A binder for this site on a bacterial DUF7716 domain-containing protein faces two kinds of chemistry: a helix bearing negatively charged glutamates, and a neighbouring strand that offers backbone hydrogen bonds among nonpolar side chains. The binder here is a 125-residue nanobody. All structures and binding effects are predicted from modelled interfaces, with none measured.

Target sequence: MNNFVVNAFYKIDDLIALVRDKRDRDAIYMVYVEKDTGDLRSGMDVYVGDVPDFDDEDNEVLPESVVELGLEQGYMREHLQDVVDLAYKQKPTASIDEVIKCLNHYSKYDDFLDLN

Starting nanobody: QVQLQESGGGLVQAGGSLRLSCTTSGFSVSRFPMSWFRQAPGEEREFVGEIGPEDGETRYADSVKGRFTISRDNAKNTFYLQMNSLKTEDTAVYYCARGLLVVRGGEVGVRYDPWGQGTQVTVSS

Structure prediction before any mutation:
């Protein structure tokens, strides 16, 4: 149970905690969401899956499992890590909901939300 | 559209054999855990066995170990339940299901979605 499992659904709340605690750092992954999800919400499932590949023309190709599950890209690993780390650096007592706000802000504006 | 369809059920005498098929569309059977369940009248749905996604490792309920074998044919996008030495207790509707890994509280579990509609197996004495 110490391994960070890829190709699985997580609640976003639990994933944020694992990323905060740096439990994901030995894994290569991308976070996917259901199509037309809009903003992330507490208690919502996200899919931690393999990173996309590239075809002979350098077009990005989503993993077959992601396509088969009807998912779309949500967050690159590095962006998720950066947002979570900065949120807790700004406010060590940040709630999960506040971190989710930072993620949604980043997704919308490509910028970090100031918590203080 | 993701779909699963069981076939191969029927009436068989105790001690006989039967092979069930689960033909899938809309996903690759090699990418997900795939499971067989069964349900006798008035009982809860019971796990029968499962084949894993990557290396094809199988596991079985104690009640069927040594008699049932799960296999997969990736080219036909189908997986199978070979049932040997059948007993009257094996009488049930058999369902196939796709497994999805789910992590909750650090524990890895499986959610089953979708399920097939089931195929009846009846073992007579």
């Amino acid at each position: 149970m110490n391994n960070f499992v890829v190709n699985a659904f997580y609640k976003i709340d639990d994933l944020i905690a694992l990323v905060r605690d740096k439990r994901d750092r030995d894994a290569i992954y991308m976070v996917y969401v259901e199509k037309d999800t809009g903003d992330l919400r507490s208690g919502m499932d996200v899919y931690v899956g393999d990173v996309p590949d590239f075809d002979d023309e350098d077009n990005e190709v989503l993993p077959e499992s992601v396509v088969e599950l009807g998912l779309e890209q949500g967050y690159m690993r590095e962006h998720l890590q950066d947002v979570v780390d900065l949120a807790y650096k700004q406010k060590p007592t940040a709630s999960i909901d506040e971190v989710i706000k930072c993620l949604n802000h980043y997704s919308k504006y490509d910028d970090f939300l100031d918590l203080n | 559209q993701v779909q699963l369809q069981e076939s191969g059920g029927g009436l068989v005498q105790a001690g006989g054999s039967l092979r069930l098929s689960c033909t899938t569309s809309g996903f690759s059977v090699s990418r997900f855990p795939m499971s067989w369940f069964r349900q006798a009248p008035g009982e809860e749905r019971e796990f029968v066995g499962e084949i894993g996604p990557e290396d094809g490792e199988t596991r079985y309920a104690d009640s069927v170990k040594g008699r049932f074998t799960i296999s997969r044919d990736n080219a036909k996008n189908t997986f199978y339940l070979q049932m040997n030495s059948l007993k009257t207790e094996d009488t049930a509707v058999y369902y196939c299901a796709r497994g999805l890994l789910v992590v909750r509280g650090g524990e890895v579990g499986v959610r089953y979605d979708p399920w097939g509609q089931g195929t009846q197996v009846t073992v007579s004495s």

Numbering is sequential along each chain and follows no antibody scheme. Initially, the binder's CDR1 loop meets the helix at target E64, S65, E68 and L69, while CDR3 pairs with the strand at target F9 and forms salt bridges to target D45. Each candidate is made from, and compared with, the best design so far, called the parent sequence. All mutations are in the binder.

## Candidate 1

Following S28Y + R104Q, predicted binding is essentially unaltered. In CDR1, S28 hydrogen-bonds to target E68, whereas tyrosine rests against target E64. In CDR3, glutamine loses R104's salt bridge to target D45 and only grazes target D14, but it also removes a positive charge from beside target K11. Gains and losses may cancel, and neither mutation is kept.

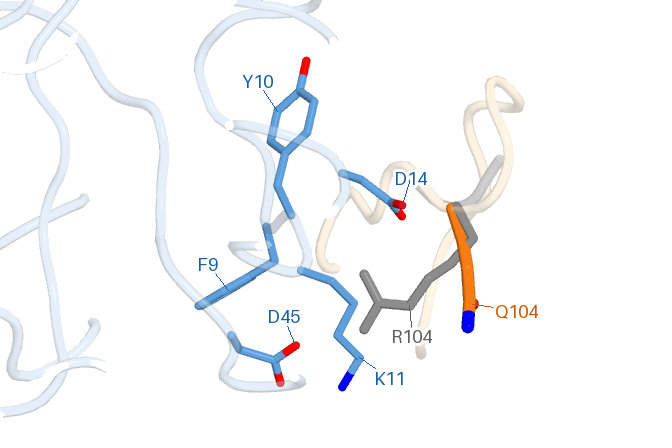
R104Q near target K11, D14 and D45, with the old side chain in gray, the new one in orange and target residues in blue. Dashes in these pictures mark polar contacts in a single prediction; some don't hold up in repeat predictions, and the text doesn't count them.

## Candidate 2

Predicted binding, given F32A + V103Q, drops sharply. In the parent sequence, F32 of CDR1 lies against target S65 and L69, while V103 of CDR3 pairs with the backbone of target F9 and contacts target Y10. The candidate cannot be placed reliably, plausibly because both loops lose nonpolar packing at once. It is discarded.

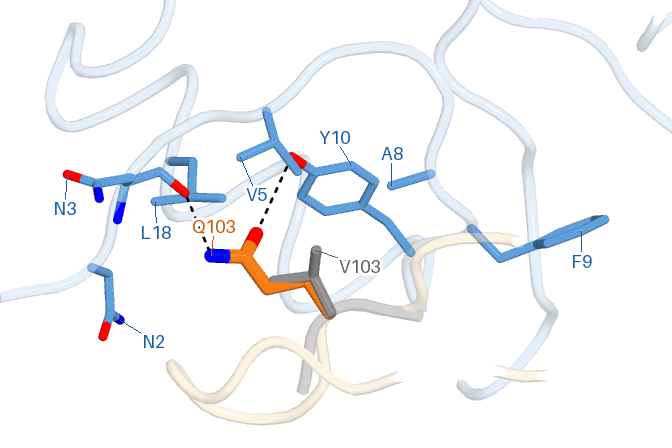
V103Q beside target V5, A8, F9 and Y10.

## Candidate 3

V103L + R104M in the binder is expected to lower affinity. Leucine changes the shape presented to target Y10, and methionine cannot replace the salt bridge to target D45. No dependable pose emerges, so neither explanation can be checked, and candidate 1 loses the same bridge without net cost. The parent sequence stands.

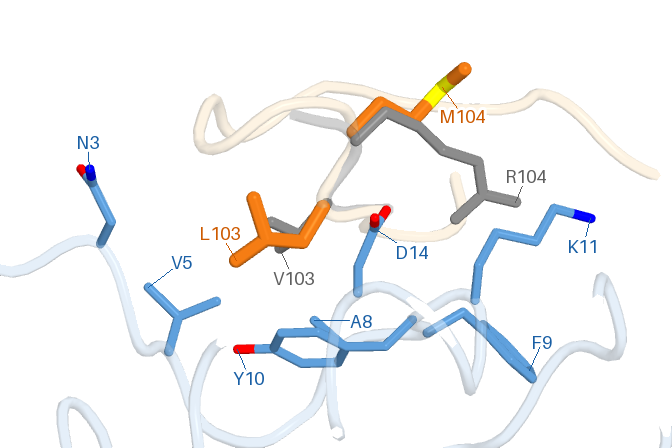
V103L + R104M beside target F9, Y10, K11 and D14.

## Candidate 4

The computed verdict on R31N + R98W is roughly unchanged binding. At CDR1 position 31, a salt bridge to target E64 gives way to hydrogen bonds with target E64 and E68. In CDR3, tryptophan packs against target L69, which R98 only brushes, but binder L100 loses contact with target F9. These exchanges appear to balance, and the pair is not retained.

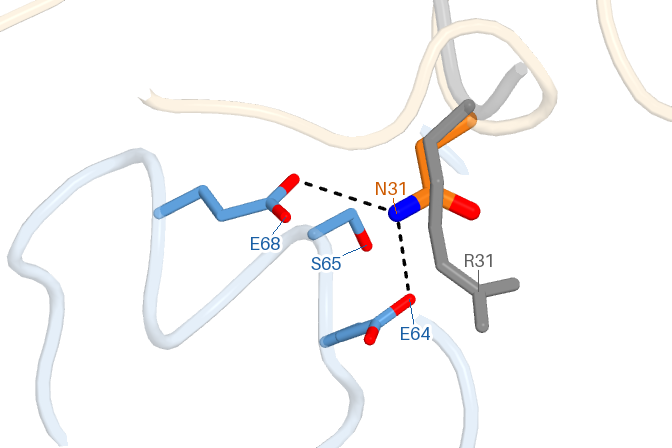
R31N facing target E64, S65 and E68.

## Candidate 5

Our model estimates that R31D + D55G boosts binding. The contacts do not explain this: aspartate replaces the salt bridge to target E64 with a like charge near target E64 and E68, and CDR2 position 55 has no steady contact before or after. Glycine might help indirectly through loop conformation, but the two effects cannot be separated. Both mutations enter the parent sequence.

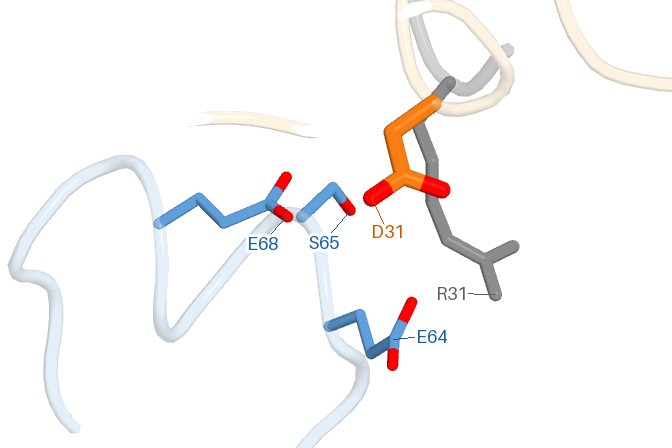
R31D facing target E64, S65 and E68.

## Candidate 6

For the binder carrying D31R + L101N, predicted association is strongly disfavored relative to the parent sequence. The restored arginine only skims target E64, S65 and E68. In CDR3, asparagine keeps L101's contact with target A8 and its backbone hydrogen bond to target F9. Shielding a polar amide from water there may be costly, although its share of the loss is unknown. Neither change is kept.

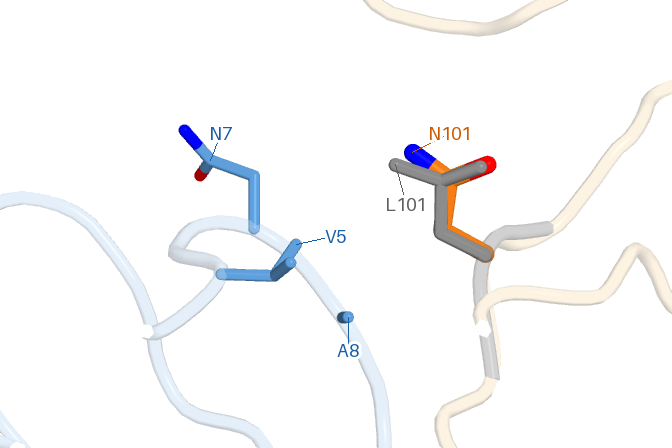
L101N beside target V5, N7 and A8.

## Candidate 7

Following F27M + R98I, predicted binding is greatly reduced. In CDR1, methionine preserves F27's contact with target E68 and adds target V67, while isoleucine gives up R98's marginal touch on target L69. Such small differences do not account for the loss; the original residues may help support the loops. The parent sequence is unchanged.

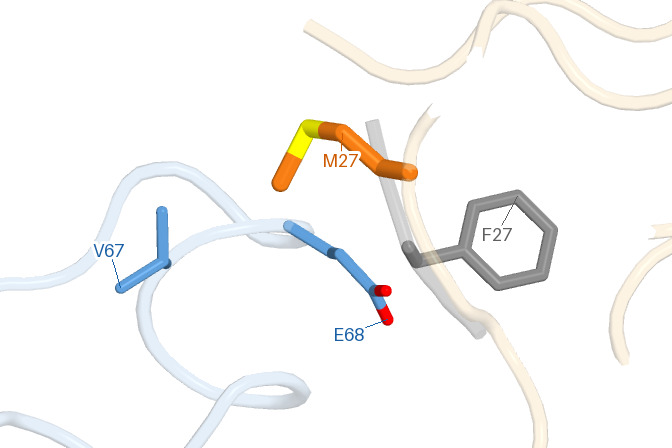
F27M near target V67 and E68, with the old binder laid onto the new pose.

## Candidate 8

Modelled binding, given G105A + R111P in CDR3, drops steeply. A105 gains a backbone hydrogen bond to target D14, while proline removes R111's contacts with target F9 and D45, already faint in this parent sequence. Binder L100 also leaves target F9, and binder D31 meets target N7 and approaches the like charge of target D50. These scattered changes suggest that a more constrained loop shifts the fit. The pair is dropped.

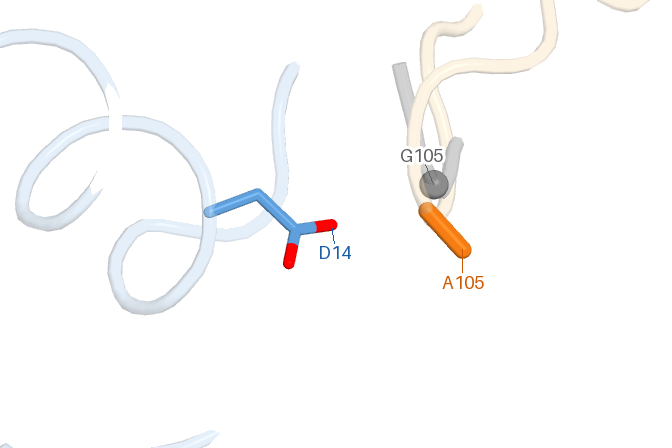
G105A beside target D14.

## Candidate 9

F32L + G106Q in the binder is expected to lower affinity. The ring of F32 covers target S65, E68 and L69, whereas leucine makes only glancing contact with target Y47 and S65. In CDR3, Q106 gains a backbone hydrogen bond to target N2, apparently too little to offset the lost packing. Neither mutation goes forward.

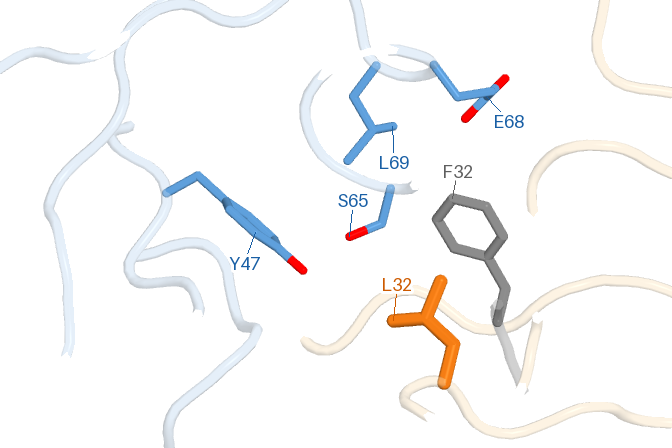
F32L among target Y47, S65, E68 and L69.

## Candidate 10

The computed verdict on D31Q + G105I is much reduced binding. Glutamine removes a negative charge from beside the helix and lies against target E64, while isoleucine packs against target D14, which glycine hardly reaches. These contacts do not explain the loss, though a branched residue may strain a loop that needs glycine's flexibility. The parent sequence stands.

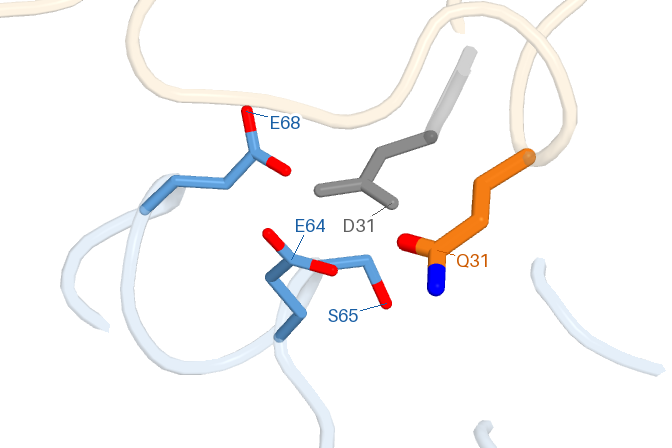
D31Q facing target E64, S65 and E68.

## Candidate 11

Our model estimates that S30R + P33I strengthens binding. Neither CDR1 position has a steady target contact beforehand. Arginine now forms a salt bridge with target E64, complementing the acidic helix, and binder S28 gains a hydrogen bond to target E68. I33 still makes no stable contact, but replacing proline could let the loop settle differently. Both mutations are carried forward.

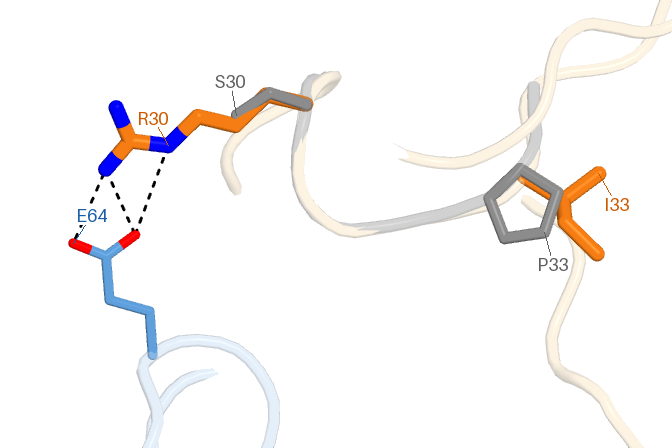
S30R + P33I with target E64.

## Candidate 12

For the binder carrying R98N + G105I, predicted association is heavily disfavored relative to the parent sequence. R98 and G105 only brush target L69 and D14, respectively, yet their replacement leaves no reliable pose. G105I again accompanies a large loss, consistent with a structural role for glycine, although R98N may also contribute. The candidate is discarded.

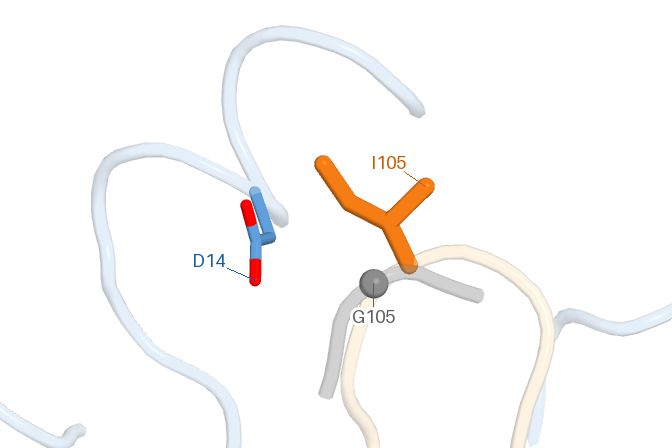
G105I beside target D14.

## Candidate 13

Following D31V + L101E, predicted binding is reduced. Valine contacts target E64 without aspartate's charge, but binder F27 loses its packing against target E68 and binder S28 loses a hydrogen bond to it. E101 keeps the contacts with target A8 and F9 while bringing charge to a largely nonpolar patch. Either effect could be responsible, and neither mutation is kept.

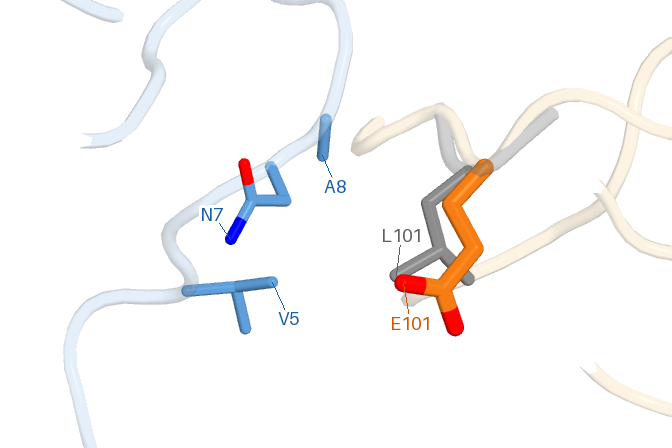
L101E beside target V5, N7 and A8.

## Candidate 14

Predicted binding, given D31N + G52E, rises. Asparagine is about the size of aspartate but is neutral and can donate hydrogen bonds. It bonds to target E64 and E68, where there was a like charge before, and packs against target E64 and S65. CDR2 position 52 has no steady contact in either form, though an indirect contribution remains possible. Both mutations join the parent sequence.

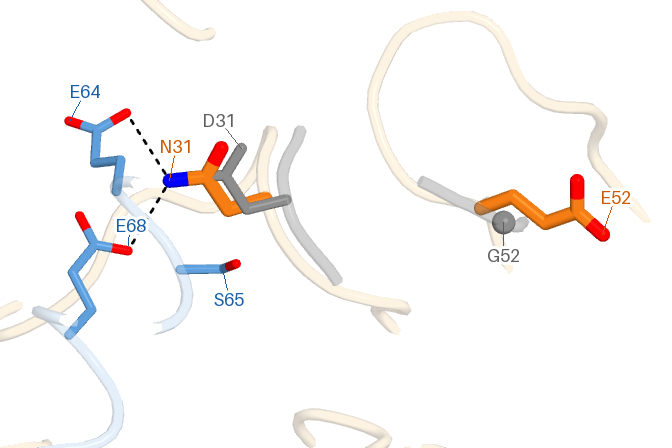
D31N + G52E with target E64, S65 and E68.

## Candidate 15

R30S + N31R in the binder is expected to lower affinity. Moving the arginine along by one position removes the salt bridge to target E64 and N31's hydrogen bonds. R31 lies along the helix and bridges to target E68 instead, which suggests that the placement of a positive charge matters as well as its presence. The parent sequence is retained.

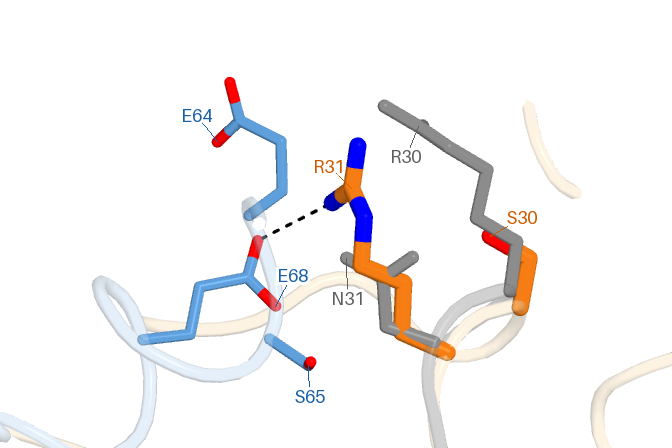
R30S + N31R facing target E64, S65 and E68.

## Candidate 16

The computed verdict on F32Y + R104G is about the same binding. Tyrosine preserves the ring's contacts with the helix and adds a hydrogen bond to target E68. Glycine loses the bridge to target D45 but also relieves the like charge near target K11. Binder S28 gains a hydrogen bond to target E64, and binder V103 reaches target V5. The changes may offset one another, and they are not adopted.

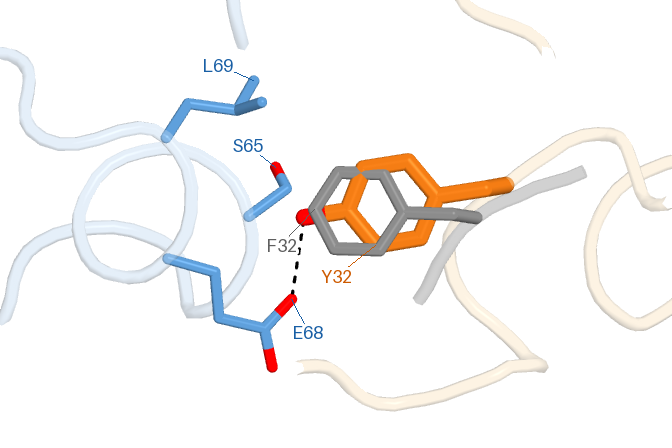
F32Y against target S65, E68 and L69.

## Candidate 17

Our model estimates that L100W + L101M diminishes binding. Tryptophan contacts target F9 and L69, as L100 does. Methionine keeps the contacts with target A8 and F9 and extends to target V5 and N7. The contacts offer no clear cause, although the added bulk or flexibility in CDR3 may fit less well. The pair is not kept.

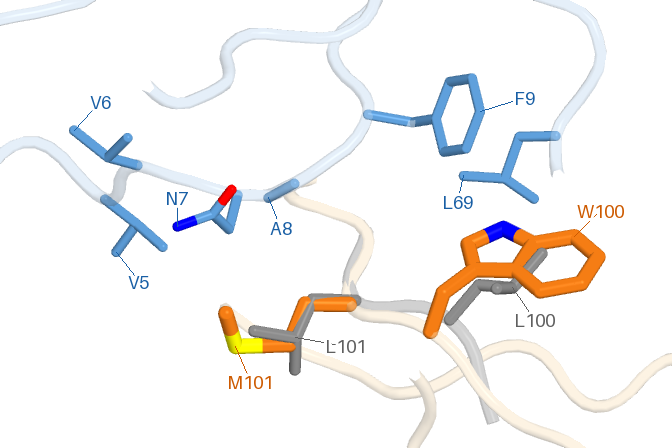
L100W + L101M among target V5, N7, A8, F9 and L69.

## The resulting design

Candidate 14 is the best overall, differing from the start by S30R + R31N + P33I + G52E + D55G. Its interface is modelled with confidence, and its predicted binding is far better than that of the starting nanobody.

Final sequence: QVQLQESGGGLVQAGGSLRLSCTTSGFSVRNFIMSWFRQAPGEEREFVGEIEPEGGETRYADSVKGRFTISRDNAKNTFYLQMNSLKTEDTAVYYCARGLLVVRGGEVGVRYDPWGQGTQVTVSS

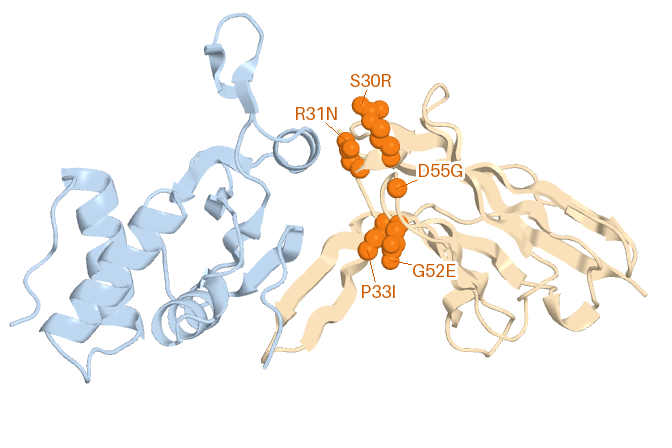
The whole final complex, with the target in pale blue, the binder in pale orange and side chains that differ from the start as orange spheres.

Because mutations come in pairs, preferences at single positions are inferences. At the acidic helix, the predictions favor well-placed hydrogen-bond donors: binder R30 for target E64, binder S28 for target E68, and the compact amide of binder N31 for both. They also favor aromatic rings at binder positions 27 and 32, with tyrosine apparently tolerated at 32. Binder I33, E52 and G55 accompany gains without steady target contact, so their own value is unresolved.

Along the strand, the predictions favor moderately sized nonpolar side chains. Binder L100 spans target F9 and L69, while binder L101 and V103 pair with the backbone of target F9 and lie against target A8 and Y10, respectively. Binder R104 and R111 form salt bridges to target D45, although R104 appears replaceable.

The predictions argue against smaller, nonaromatic residues at binder position 32, polar residues at 101 or 103, and extra bulk at 100 or 103. They also disfavor candidates that replace binder G105 or put proline at 111, even when new contacts appear.